A surface rich in alanine and glycine offers a binder few side chains to grip. The site on YbjK, a DNA-binding transcriptional regulator from Crossiella, posed this problem: its helices mixed small residues with larger nonpolar and polar ones, beside a charged loop. All structures and binding effects here were computed rather than measured, and may be mistaken.

Target sequence: MSNEQPTRREAIADAAIEVLAEHGSRGLTHRAVDAKAGIAAGSTSYYFRTRLALLEAAQARVAQRQLALMTAFAAAEPKSALELAQLITGNMHAIRADPTLTIAMMELTLEAVRRPELRPGVAEARNLFVDWQDRMLRAIGGPDPSPDLTQLLASLGTGMVVELLSLGDAAPAAFFDAEAQARNFHRLLGNY

Starting minibinder, 63 residues: MSKLEELIEDLKKSDNEFLRQLAEMFENRVKEGPDEETKEFALEYLKTVAKGLGFDVSEYEED

The binder met the site with its second and third helices. Each round made mutations in the parent sequence, the best binder so far, and was judged against it.

Round 1 changed M to F at position 25 and F to A at position 41. The methionine had touched target A76, E83, Q86 and L87, and the phenylalanine target A68 and T71. The pair ranked worse and was dropped. Binder F25 traded target Q86 for P78, binder A41 met target A72, and binder L22 lost target L87. Either mutation could have been responsible.

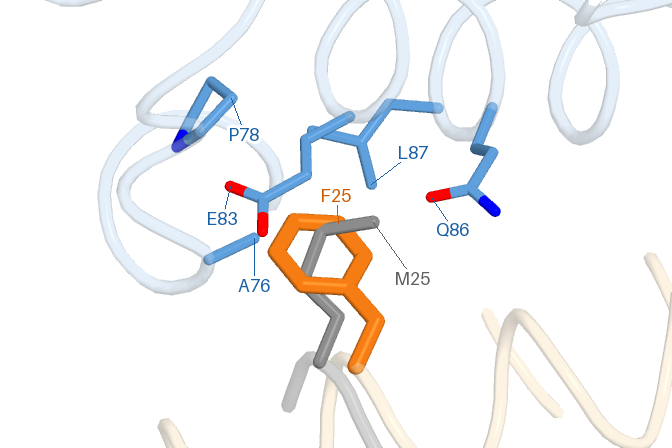
M to F at position 25 near target A76, E83 and L87, with the old side chain gray, the new orange and target residues blue. Only one of the repeated predictions is pictured each time, with dashes for its possible hydrogen bonds; the discussion ignores those that don't recur across predictions.

Round 2 changed F to Y at position 26, which lay against target A76 and L87, and G to A at position 52, which grazed target H93 and A97. Predicted binding improved, and both were kept. Binder Y26 added target A72 and A75, hydrogen bonding to the A72 backbone, while binder A52 rested on target H93. The new hydroxyl may have helped, as may alanine's greater preference for helices.

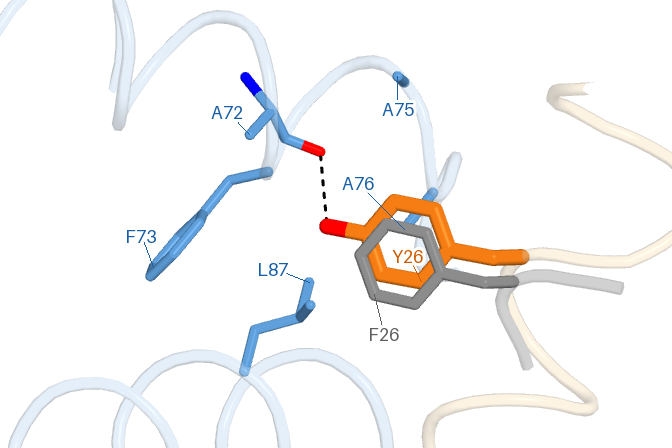
F to Y at position 26, with target A72, A75, A76 and L87.

Round 3 tested F to A at position 41 alone, removing the ring that touched target A68 and T71. This ranked better and became the parent sequence. The alanine sat against target T71 and A72, perhaps letting the helices settle closer. The result also pointed to binder F25 as the likely liability in round 1.

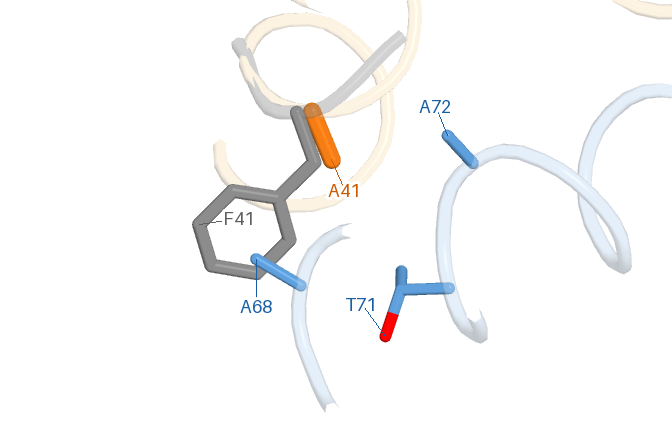
F to A at position 41, with target A68, T71 and A72.

Round 4 combined Y to L at position 26, R to F at position 29 and L to H at position 53. The tyrosine had bonded to the target's A72 backbone, the arginine had formed a salt bridge with target E77, and the leucine had touched target H93. The design ranked far worse. It could not be placed reliably, so the loss of two polar anchors was only a plausible cause.

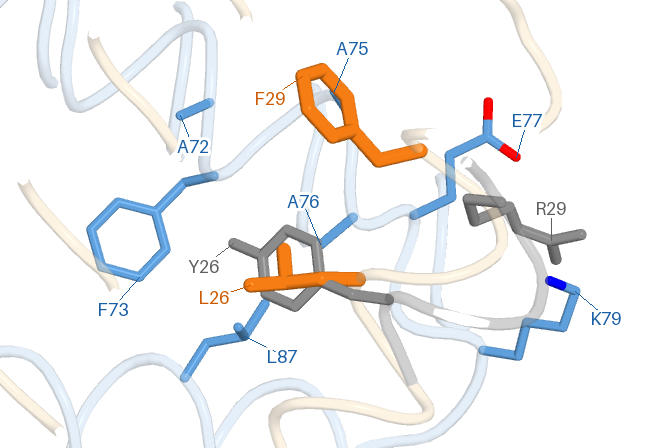
Y to L at position 26 and R to F at position 29, with target A72, A76 and E77.

Round 5 made F to Y at position 18, Q to K at position 21 and A to L at position 42. On the target, the phenylalanine had covered Q86, T89 and G90, the glutamine had hydrogen bonded to Q86, and the alanine had brushed A72. Predicted binding was greatly reduced. No dependable complex emerged to show why.

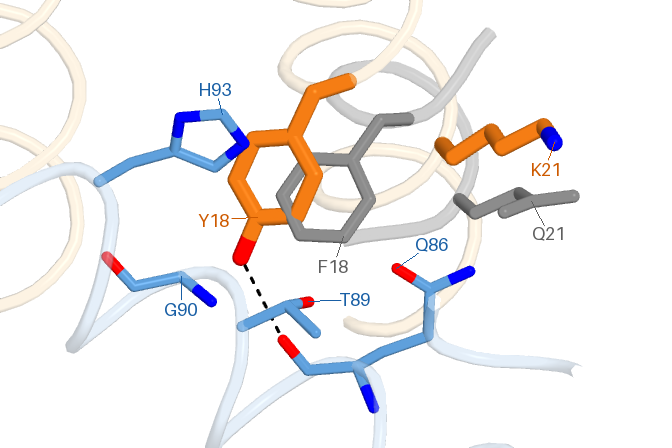
F to Y at position 18 and Q to K at position 21, with target Q86, T89 and G90.

Round 6 paired M to F at position 25 with T to M at position 48. The methionine had lain among target A76, P78, E83, Q86 and L87, and the threonine against target A94. This ranked far worse. Binder M48 still touched target A94, but binder F25 lacked the contact with target Q86, and binder Q21 lost its hydrogen bond there. The rigid ring may have disturbed its neighbours in this setting.

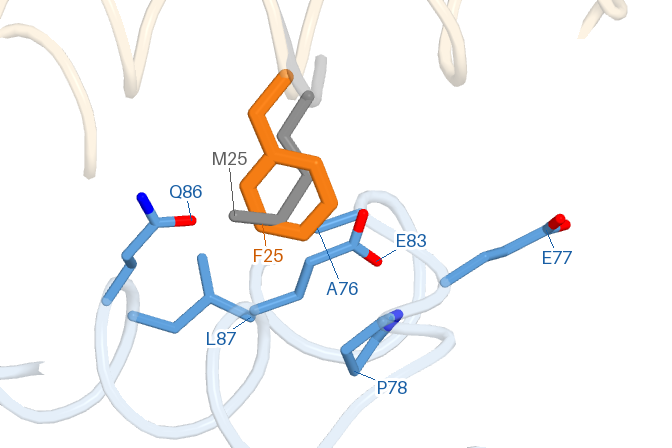
M to F at position 25, with target P78, E83, Q86 and L87.

Round 7 changed F to H at position 18, over target Q86, T89 and G90, and T to V at position 38, against target T71 and A75. Predicted binding was essentially unchanged, and the parent sequence stayed. The histidine kept target T89 and hydrogen bonded to the Q86 backbone, while the valine only skimmed the threonine's partners. A polar gain may have offset lost packing.

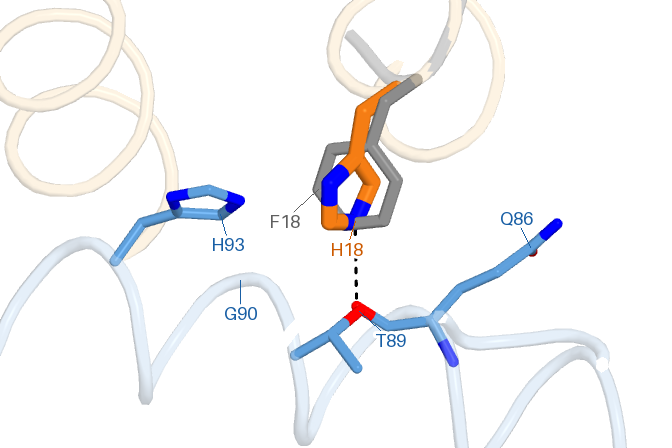
F to H at position 18, with target Q86, T89 and G90.

Round 8 introduced R to L at position 29 and A to W at position 42. The arginine had touched target A76 and paired with E77, while the alanine had just reached target A72. The variant ranked far worse. The tryptophan met target A75 and A76 and bonded to the A75 backbone, but the leucine made little contact. Losing the arginine's charge, or crowding by the indole, could have outweighed those gains.

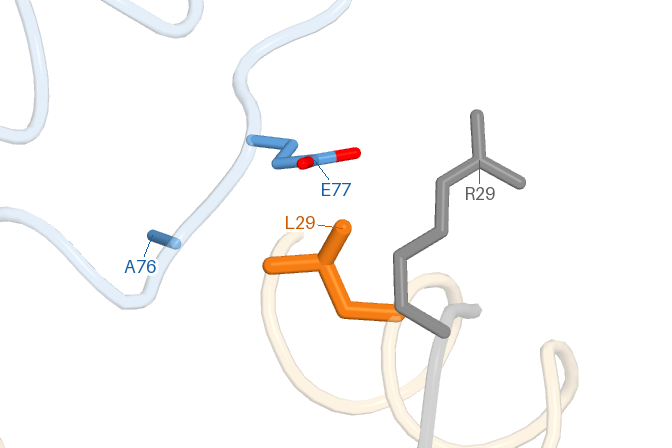
R to L at position 29 near target A76 and E77, with the old binder laid onto the new pose.

Round 9 changed R to W at position 29, the partner of target E77, and A to T at position 41, beside target T71 and A72. Predicted binding was sharply reduced. The tryptophan touched only target A75 and the threonine only target A72, while binder Y26 lost packing against both. Arginine's charge and flexibility seemed valuable, although the threonine may have shared the blame.

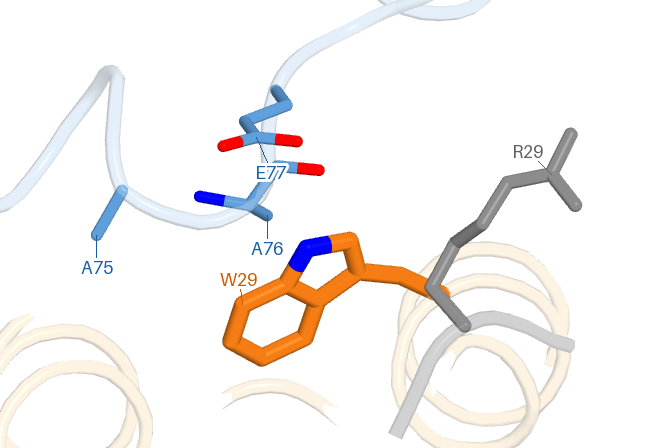
R to W at position 29 near target A75, A76 and E77, with the old binder laid onto the new pose.

Round 10 made L to V at position 22, Y to H at position 26 and V to S at position 49. On the target, the leucine had touched Q86 and L87, the tyrosine A72, A75, A76 and L87, and the valine G90. The design ranked far worse, with no trustworthy binding arrangement. All three mutations removed nonpolar surface, which probably left too little to bury.

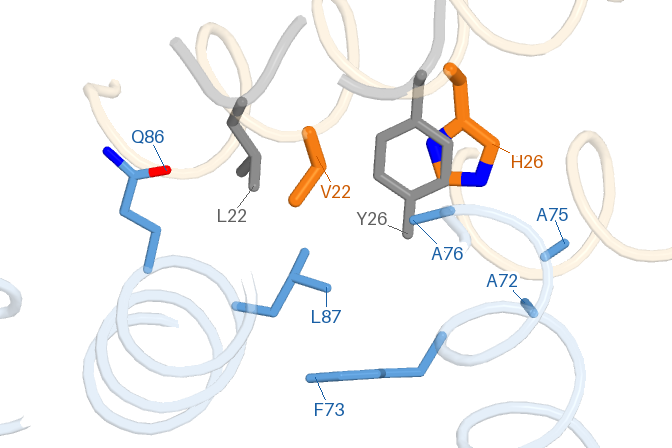
Y to H at position 26 and L to V at position 22, with target A72, A76, Q86 and L87.

Round 11 changed L to P at position 22, against target Q86 and L87, and L to I at position 53, against target H93. Predicted binding was greatly reduced, and the binder's placement was uncertain. Proline lacks the backbone hydrogen that a helix uses for bonding, so it may have distorted the second helix.

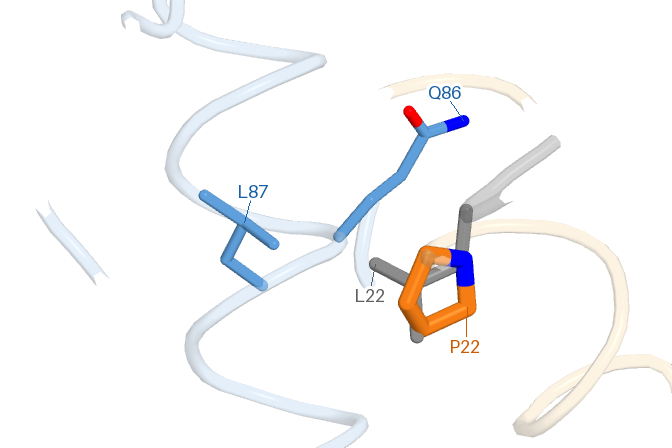
L to P at position 22, with target Q86 and L87.

Round 12 isolated M to F at position 25, where methionine touched target A76, P78, E83, Q86 and L87. It ranked far worse. The ring kept all those partners except Q86, but binder Q21 and Y26 lost their hydrogen bonds to the target, and binder L22 lost target L87. Flexible methionine apparently suited these surroundings better.

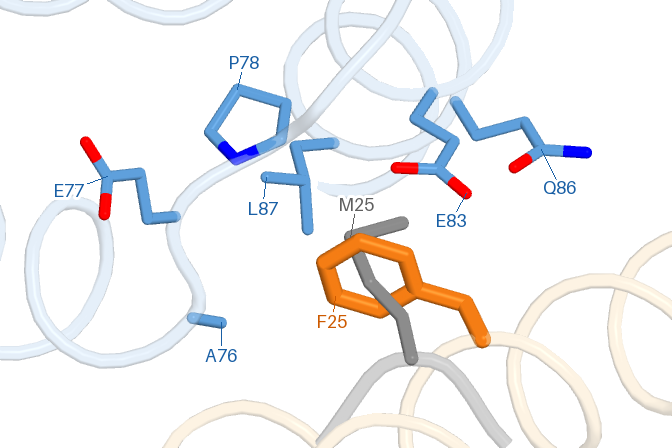
M to F at position 25, with target A76, P78, Q86 and L87.

Round 13 combined F to L at position 18, R to H at position 29 and Y to M at position 45. The phenylalanine had covered target Q86, T89 and G90, and the arginine had paired with target E77. The tyrosine had reached target L69, A72, F73, L87, G90 and N91, bonding to the L87 backbone. Predicted binding was much reduced. The leucine lost target G90, the histidine hydrogen bonded to target E77, and the methionine kept only target A72 and F73. Losing the tyrosine's reach was a likely contributor.

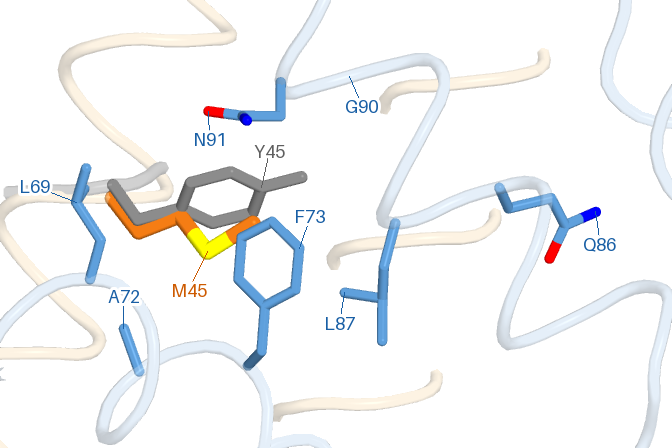
Y to M at position 45, with target L69, A72, F73, L87 and N91.

Round 14 changed Y to R at position 26 and Y to I at position 45, replacing the rings bonded to the target backbone at A72 and L87. This ranked far worse. The binder adopted a different pose, with the new arginine pairing with target E77 and the isoleucine scarcely reaching target A75. Together, the tyrosines had probably helped set its orientation.

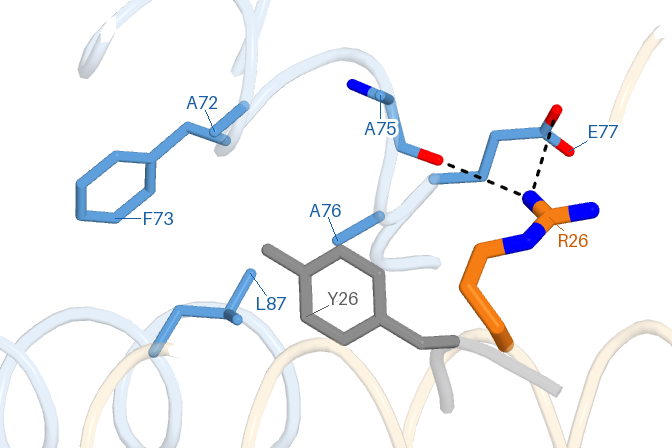
Y to R at position 26, with target A72, A75, A76 and E77.

Round 15 joined M to F at position 25, amid target A76, P78, E83, Q86 and L87, with A to M at position 42, which lightly touched target A72. The pair ranked better and was carried forward. Binder M42 reached target A75 and A76. The contacts lost in round 12 were lost here too, so those losses alone could not explain the rankings. The added methionine made the difference between the two rounds, possibly by supporting the fit that the ring imposed.

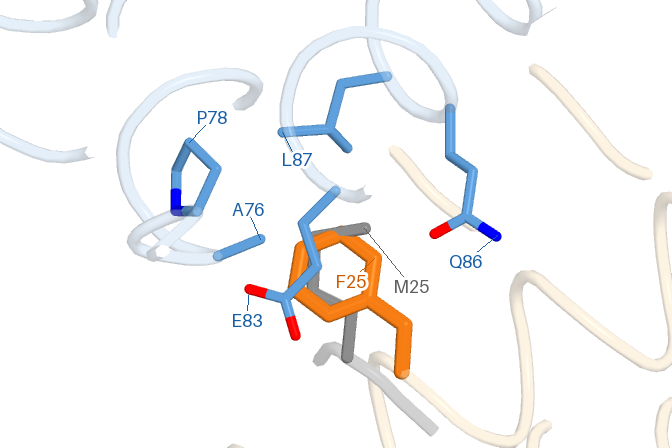
M to F at position 25, with target A76, P78, E83 and L87.

Round 16 made E to K at position 6, N to D at position 16 and T to M at position 48. The first two had no steady target contact, and the threonine now only grazed target A94. Predicted binding improved, and all three were kept. Binder M48 spanned target L69 and A94, binder K6 and D16 still lacked steady contacts, and binder M42 lost target A76. Methionine's reach was a plausible benefit, perhaps masked by binder F25 in round 6, but the charge changes could also have contributed.

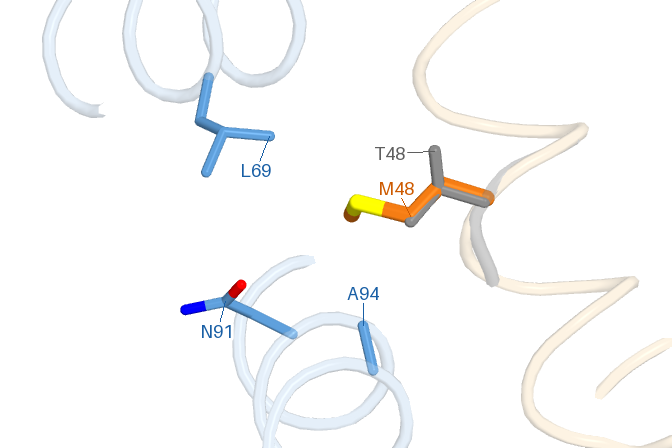
T to M at position 48, with target L69, N91 and A94.

That design was the best overall. It ranked far better than the start, and its interface was predicted with confidence.

Final sequence: MSKLEKLIEDLKKSDDEFLRQLAEFYENRVKEGPDEETKEAMLEYLKMVAKALGFDVSEYEED

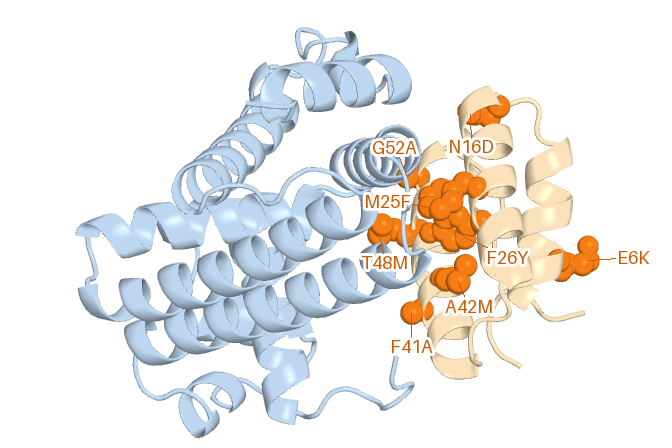
The final complex, with the target pale blue, the binder pale orange and side chains that differ from the start as orange spheres.

The predictions favored tyrosines at binder positions 26 and 45, both packed against target L87, with Y45 also bonding to the target backbone in the final model. They favored arginine at 29 near target E77 and E83, although its replacements always came with other mutations. Nonpolar binder F18, L22, V49, A52 and L53 covered the target helix from Q86 to A94, and binder M48 extended the contact to target L69.

Size preferences depended on the neighbours: alanine was favored over phenylalanine at binder position 41, and phenylalanine at 25 only alongside methionine at 42. The predictions argued against that ring on its own, and against combinations that put proline in the second helix, stripped nonpolar surface, or removed the tyrosines or the arginine.